Nanobody substitutions against the reductase BacG

The target is BacG, an NADPH-dependent reductase from Bacteroidota, and the chain used here may be just one domain of it. The binder is a nanobody (VHH) of 124 residues.

Target sequence: MQKNKWGRIINVTSVSVKEPLNYLVLSNSIRSAVVAWAKSLSVDVGPDGITVNSILTGYFDTERIKELNKEKSKSLKISEAEVLNKMKSLVPASRLGRPEEYGYLVSFLSSDNAAYINGAAIPIDGGLLKSY

Starting nanobody: QVQLQESGGGLVQAGGSLRLSCAASEHIRNINLLGWFRQAPGKEREFVAAITWDFGVPYYADSVKGRFTISRDNAKRTQYLQMSSLKPEDTAVYYCAANRSSIIYLSPGGFDYWGQGTQVTVSS

Computed backbone of the complex, before any changes:
Amino acid sequence: MQKNKWGRIINVTSVSVKEPLNYLVLSNSIRSAVVAWAKSLSVDVGPDGITVNSILTGYFDTERIKELNKEKSKSLKISEAEVLNKMKSLVPASRLGRPEEYGYLVSFLSSDNAAYINGAAIPIDGGLLKSY
Amino acid sequence: QVQLQESGGGLVQAGGSLRLSCAASEHIRNINLLGWFRQAPGKEREFVAAITWDFGVPYYADSVKGRFTISRDNAKRTQYLQMSSLKPEDTAVYYCAANRSSIIYLSPGGFDYWGQGTQVTVSS
């Protein structure tokens, strides 16, 4: 491990780290601790030319989200389209993110061009996160 | 325990194509990253390609962009590396790999599970 003087570590978590929701306070606290852990690591390995950054994901159009929305549809006794529209309404961009949009950020953070970005917590969430 | 097994390696002429497969021995819950690495004689193991499980987004080393395509089939617990326009410098043992953590680190240290490797030889 000490042979590599270059590296890109990306810690992926959710946007709730920066705006805790009352219902999910414990989960938000755990995610905040993971982001703080990533920041501490970034300081420790920075002299080795390694960057550590966290990506805070909002709602993306993935198979997992489709599965969760089916479960909500059954639980709430409303259509899947209604579940999706409620989810979109929470997002200022009024849509789910595309997986490609997540991929562009990960690719950039993994590149040589991202060398001066270290210890960042970067939301990619269409504006869902309401505090900085 | 998760076991990964590669297949599809072999000898091919420059400009040719091969498709590598990697099957998991059981359904892997909480997989975040699937990848391929290669090791040529006398060199360190290097990153080739990776794909995220949930997002399905591929990442490629610069040396293989446009020539290699990674994909995954969750139902079959299998990932694939389609290799086209092969060059002699692509000759190596190819290893599939997987990671269960939420960390993306495109280096050997970023992966918890490894296959035994399959030889790819590209003749000039």

Residues are numbered sequentially along each chain, without an antibody numbering scheme. The site on the target includes a strand from Arg8 to Val12, nearby Trp6 and Trp37, and a largely hydrophobic surface around Phe60, Pro99, Tyr102 and Val106. At the start, the binder's CDR3 loop lies along the strand, held by backbone hydrogen bonds, while CDR2 covers the hydrophobic surface.

All structures and binding effects here are model predictions, not experimental findings. Each trial alters the parent sequence, meaning the best design so far, and is compared with it.

1. Does N32F make a better binder, a worse one or an equivalent one? A better one, the model predicts. In CDR1, Asn32 has no lasting contact with the target, whereas Phe32 rests against the target's Val12. The larger, nonpolar ring probably helps by covering a hydrophobic side chain that asparagine leaves alone. N32F enters the parent sequence.

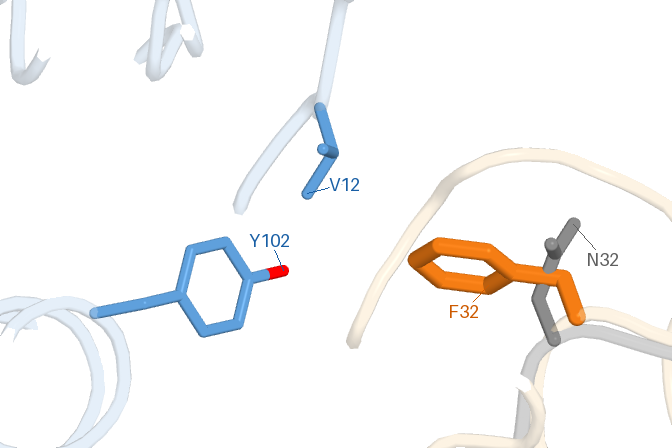
N32F near the target's Val12 and Tyr102, with the old side chain in gray, the new one in orange and target residues in blue. Each close-up shows one of several predicted models, with close polar atoms joined by dashes; the description keeps to bonds found in a majority of the models.

2. Is S102G bad news for binding? No, the prediction is neutral. Ser102 in CDR3 touches the target's Val12 and hydrogen-bonds to its backbone through both side chain and main chain. Glycine keeps only the main-chain bond, which suggests that the serine side chain adds little. The parent sequence stays as it is.

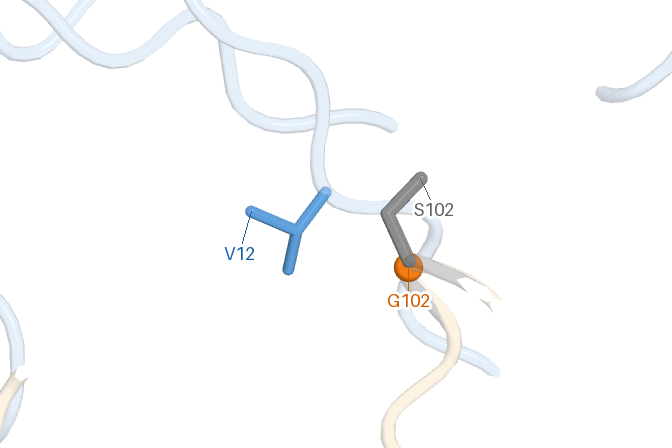
S102G beside the target's Val12.

3. Suppose N99T and Y105L are both present. Does the nanobody become a poorer binder? Yes, a far poorer one in the prediction. Both positions are in CDR3. Tyr105 lies against the target's Ile9, while Leu105 only grazes Arg8 and Ile9. Position 99 has no steady contact as either asparagine or threonine, so any effect there may come through the shape of the loop. This trial cannot separate the two substitutions, and neither is kept.

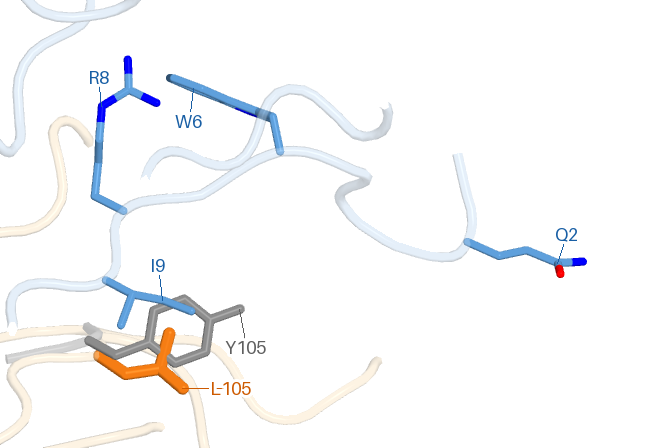
Y105L with the target's Gln2, Trp6, Arg8 and Ile9.

4. What would you expect from T52Q together with Y105L? Expect stronger binding. Thr52 in CDR2 does not engage the target, but the longer Gln52 reaches the target's Tyr102, leaning on it and forming a hydrogen bond. Leu105 this time keeps the contact with the target's Ile9 that tyrosine makes. The new bond is a plausible source of the gain, though it is not tested alone. Leucine is evidently acceptable here, which casts suspicion on N99T in trial 3. Both substitutions join the parent sequence.

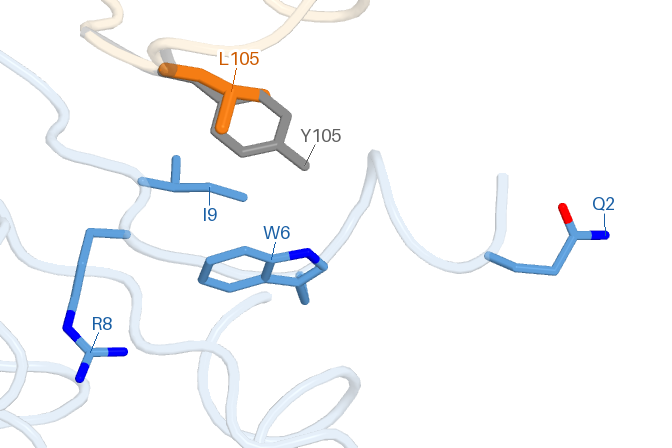
Y105L, here paired with T52Q, shown with the target's Gln2, Trp6, Arg8 and Ile9.

5. Are F32P and F55K together good or bad for binding? Bad, according to the model. Pro32 gives up the contact with the target's Val12. In CDR2, Phe55 nestles among the target's Phe60, Thr62, Pro99 and Tyr102, and Lys55 retains all but Pro99. The binder's Val57 also leaves the target's Gly103, and its Ser102 no longer rests on Val12. A charged, flexible chain is probably a poor replacement for a ring in this mostly nonpolar patch, but either substitution could explain the decline. The pair is dropped.

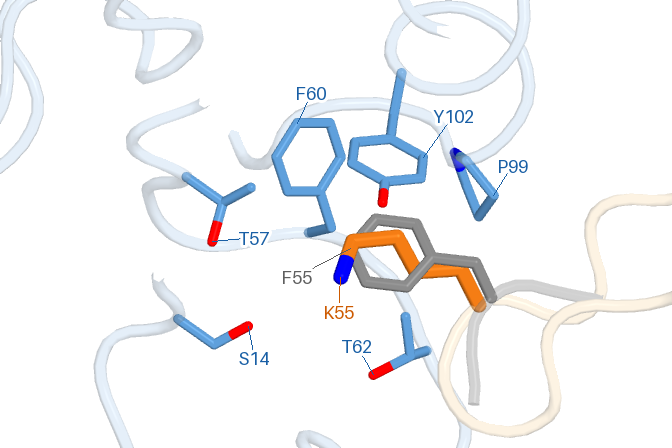
F55K among the target's Ser14, Thr57, Phe60, Thr62, Pro99 and Tyr102.

6. Do F32N and L105D give a better, worse or equivalent binder? A much worse one, as modelled. Restoring Asn32 removes the contact with the target's Val12 and reverses the gain of trial 1. Asp105 still touches the target's Ile9, but sets a charge against a hydrocarbon side chain, which may add to the cost. Elsewhere, the binder's Val57 loses the target's Pro99. A new salt bridge between the binder's Asp54 and the target's Arg64 does not rescue the design, and the parent sequence stands.

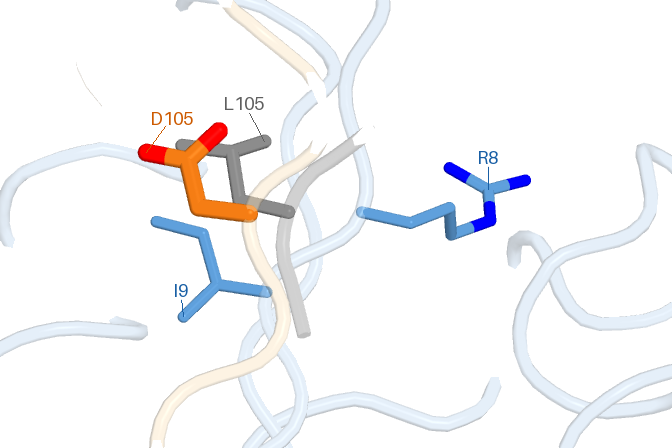
L105D next to the target's Arg8 and Ile9.

7. Are I104Y and L105E bad news for binding? Yes, predicted binding suffers badly. Ile104 in CDR3 forms a backbone hydrogen bond with the target's Ile10 and fits against its Val12 and Val106. Tyr104 keeps the bond and the Val106 contact, but lies on Ile10 instead of Val12. Glu105, like leucine, touches the target's Ile9, and the salt bridge from the binder's Asp54 to the target's Arg64 appears again. Both substitutions bring polar groups to a hydrophobic surface, so either might be responsible. Neither is retained.

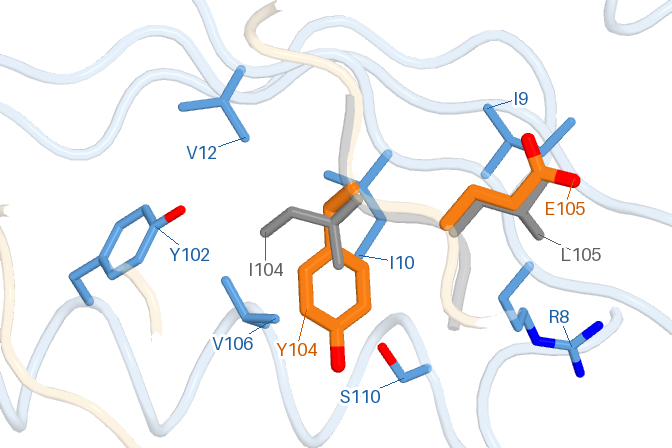
I104Y and L105E with the target's Arg8, Ile9, Ile10, Val12, Tyr102, Val106 and Ser110.

8. Suppose the binder carries I104T and P108A. Is it a poorer binder? Yes, it is predicted to be much poorer. Thr104 keeps the main-chain bond to the target's Ile10 and adds another to that residue's backbone, but loses the hydrophobic contacts with Val12 and Val106. CDR2 contacts also rearrange, with the binder's Val57 leaving the target's Pro99 and Gly103, and its Tyr59 leaving Val106. Position 108 in CDR3 makes no steady contact either way, although removing proline could loosen the loop. The extra hydrogen bond apparently cannot make up for these changes, and both substitutions are discarded.

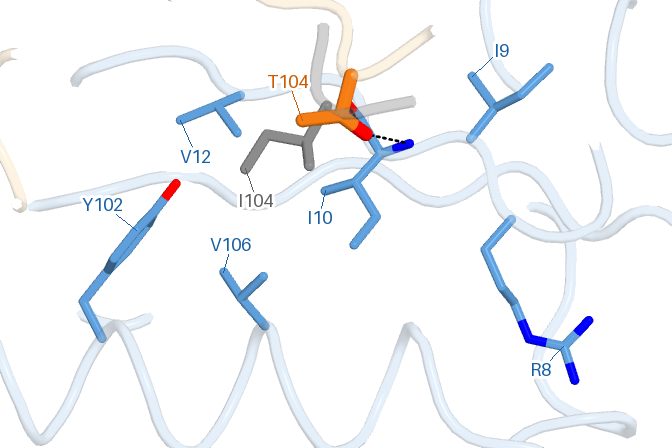
I104T with the target's Arg8, Ile9, Ile10, Val12, Tyr102 and Val106.

9. What would you expect from I104Y alone? Expect much weaker binding. As in trial 7, tyrosine preserves the backbone bond and touches the target's Ile10 and Val106, but loses Val12. This substitution is therefore enough for a large predicted loss, and trial 7 says little about Glu105. Taken with the threonine variant, it suggests that the spot suits a compact, nonpolar side chain that reaches Val12. Ile104 stays.

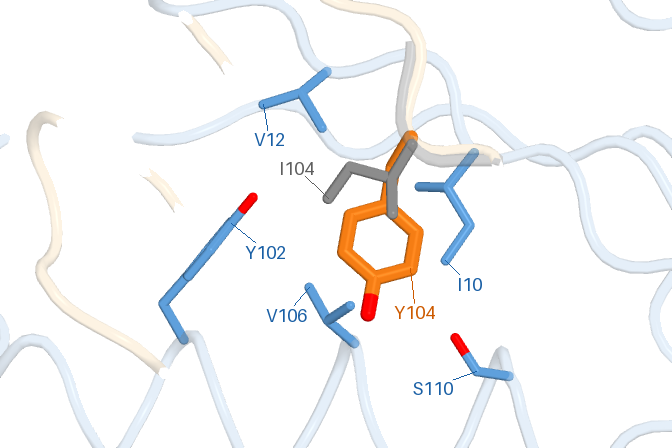
I104Y with the target's Ile10, Val12, Tyr102, Val106 and Ser110.

10. Is the pair S107T and P108T good or bad for binding? Neither, in the prediction. Further along CDR3, Thr107 picks up a contact with the target's Trp6 that Ser107 lacks in the parent sequence, while position 108 remains out of contact. The added touch brings no evident benefit. Proline also appears replaceable, which points toward I104T as the main problem in trial 8. The parent sequence is unchanged.

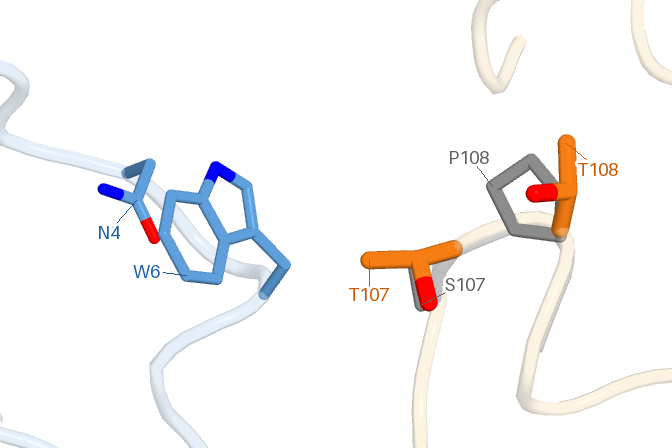
S107T and P108T near the target's Asn4 and Trp6.

11. With S102D and I104F, is the binder better, worse or equivalent? The model rates it worse. Asp102 keeps only the main-chain bond to the target's Val12, much as glycine does, but introduces a charge. Phe104 behaves like tyrosine, keeping its backbone bond and touching the target's Ile10 and Val106 without Val12. The binder's Leu105 and Ser107 gain contacts with the target's Trp6 and Lys5, respectively. The result is consistent with a ring fitting poorly at position 104, though aspartate may contribute. Neither substitution goes forward.

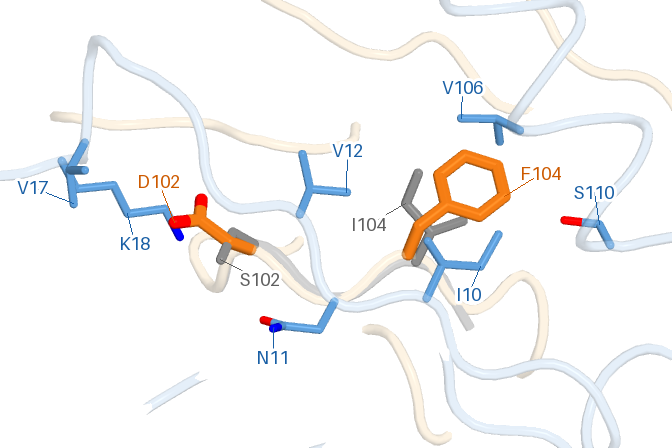
I104F and S102D with the target's Ile10, Asn11, Val12, Val17, Lys18, Val106 and Ser110.

12. Are F32L and G109N bad news for binding? Yes, modelled binding falls. Leu32 is hydrophobic but fails to hold the target's Val12, suggesting that the size or shape of phenylalanine matters too. The binder's Ser102 trades its side-chain contacts with Val12 for a hydrogen bond to the target's Asn11, and its Val57 moves from the target's Pro99 to Tyr102. Position 109 in CDR3 has no steady contact before or after, though replacing glycine may restrict the loop. Both substitutions are set aside.

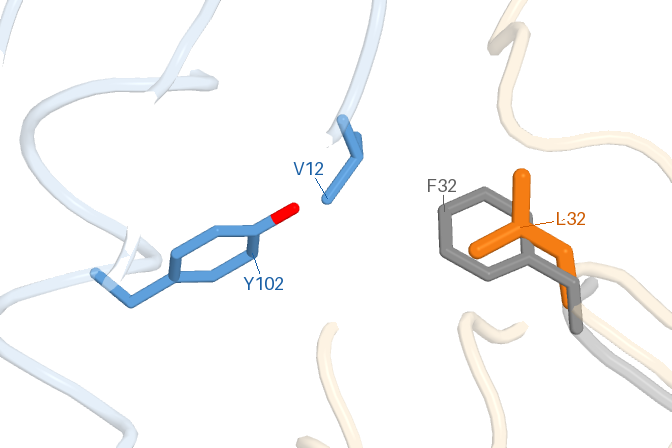
F32L near the target's Val12 and Tyr102.

13. Suppose S101N, S102G and L105M are made together in CDR3. Is the result a poorer binder? No, a better one is predicted. Position 101 stays out of contact, Gly102 keeps just the backbone bond to the target's Val12, and Met105 takes over from leucine against the target's Ile9. Around them, the binder's Ile104 exchanges the target's Val106 for Ile10 while holding Val12, and its Ser107 meets the target's Trp6. In CDR2, Val57 moves from the target's Pro99 to Tyr102, and Phe55 loses the target's Thr62. The contacts offer no clear explanation. S102G alone is neutral in trial 2, so the gain may lie in the other substitutions or in the combination. All three enter the parent sequence.

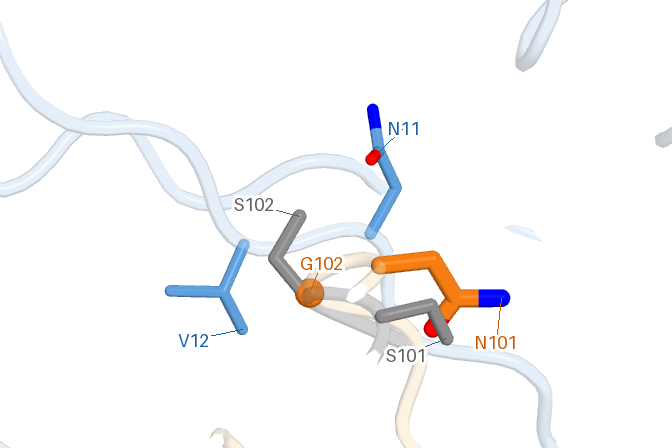
S102G and S101N near the target's Asn11 and Val12.

14. What would you expect from I103L combined with L106I? Expect weaker binding. Ile103 in CDR3 touches the target's Asn11 and Trp37, whereas Leu103 reaches only Asn11. Its loopmate Leu106 has no steady contact, and Ile106 merely brushes the target's Trp6. The binder's Ile104 regains the target's Val106. Both substitutions change branching without changing size, and the lost Trp37 contact is the likelier cause, though it is not isolated. The parent sequence stands.

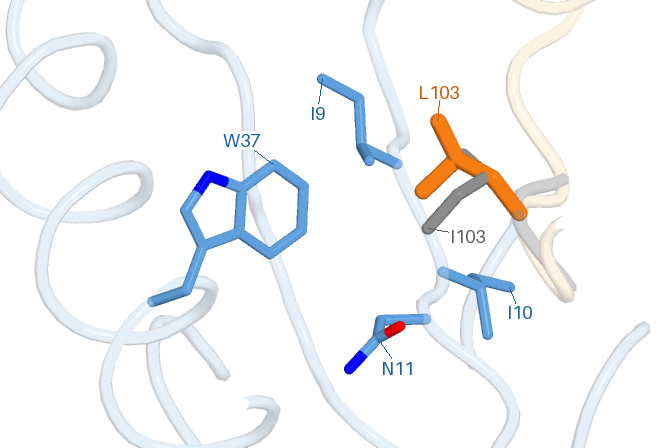
I103L with the target's Ile9, Ile10, Asn11 and Trp37.

15. Are Q52Y and L106Y together good or bad for binding? Very bad, the model predicts. Tyr52 abandons glutamine's hydrogen bond and contact with the target's Tyr102 and lies against the target's Val106. The binder's Tyr106 only skims the target's Val106 and Ser110. The whole nanobody shifts. Its Val57 loses the target's Tyr102 and its Tyr59 loses Val106, although its Phe55 and Ile104 regain the target's Thr62 and Val106, respectively. One or both new rings may be too bulky for the earlier fit, and neither is kept.

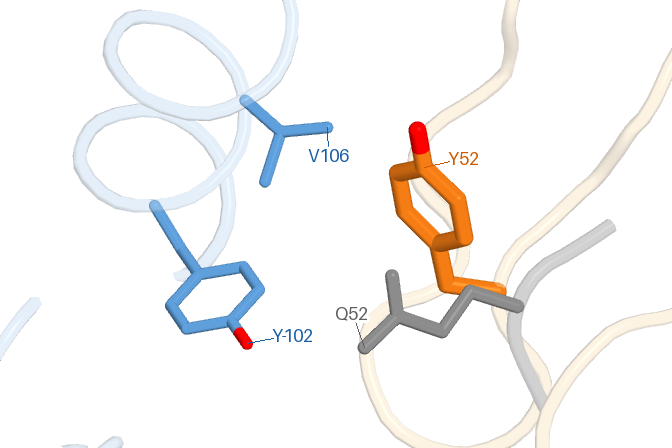
Q52Y with the target's Tyr102 and Val106.

16. Does S107G give a better, worse or equivalent binder? An equivalent one, as computed. Gly107 loses serine's contact with the target's Trp6, and the nanobody settles in a shifted position. As in trial 10, touching Trp6 from here seems to matter little. The parent sequence keeps Ser107.

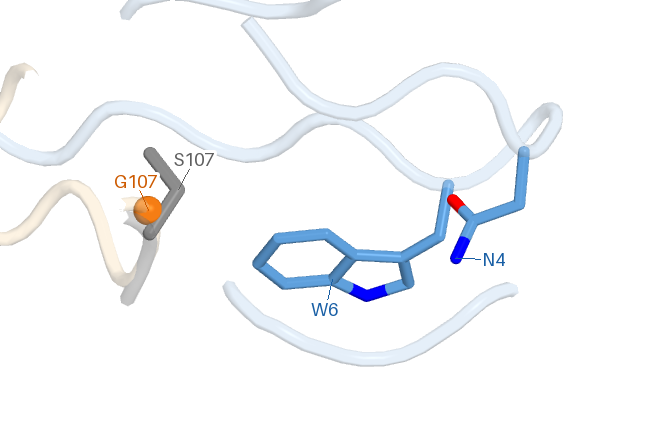
S107G near the target's Asn4 and Trp6.

The best design overall comes from trial 13 and differs from the start by N32F, T52Q, S101N, S102G and Y105M. It is predicted to bind far better than the starting nanobody, and its interface is modelled with confidence.

Final nanobody: QVQLQESGGGLVQAGGSLRLSCAASEHIRNIFLLGWFRQAPGKEREFVAAIQWDFGVPYYADSVKGRFTISRDNAKRTQYLQMSSLKPEDTAVYYCAANRNGIIMLSPGGFDYWGQGTQVTVSS

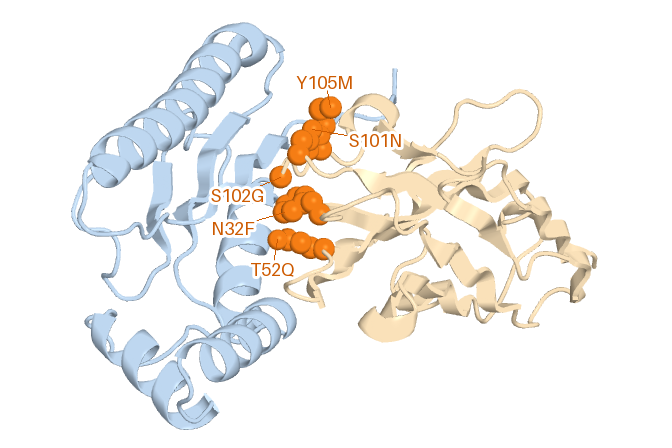
The whole final complex, with the target in pale blue, the binder in pale orange and the side chains that differ from the start as orange spheres.

For this target, the predictions favor a CDR3 that pairs its backbone with the exposed strand, from binder positions 102 and 104 to the target's Val12 and Ile10. Glycine is enough at 102. The clearest side-chain preferences are Ile104 and Phe32, both against the target's Val12, a contact that every alternative tried at either position loses.

With less certainty, because the evidence comes from combined substitutions, the predictions favor Ile103 against the target's Trp37 and a nonpolar methionine or leucine at 105 against its Ile9. In CDR2, they favor Gln52 hydrogen-bonded to the target's Tyr102 and Phe55 in the patch around its Phe60 and Pro99. Binder positions 107 and 108 appear tolerant.

The predictions argue against rings or a small polar residue at binder position 104, and against giving up Phe32. They also suggest caution with charges at 55 or 105, tyrosines at 52 or 106, and threonine at 99. An added salt bridge or hydrogen bond does not rescue designs that lose their hydrophobic fit around the target's Val12.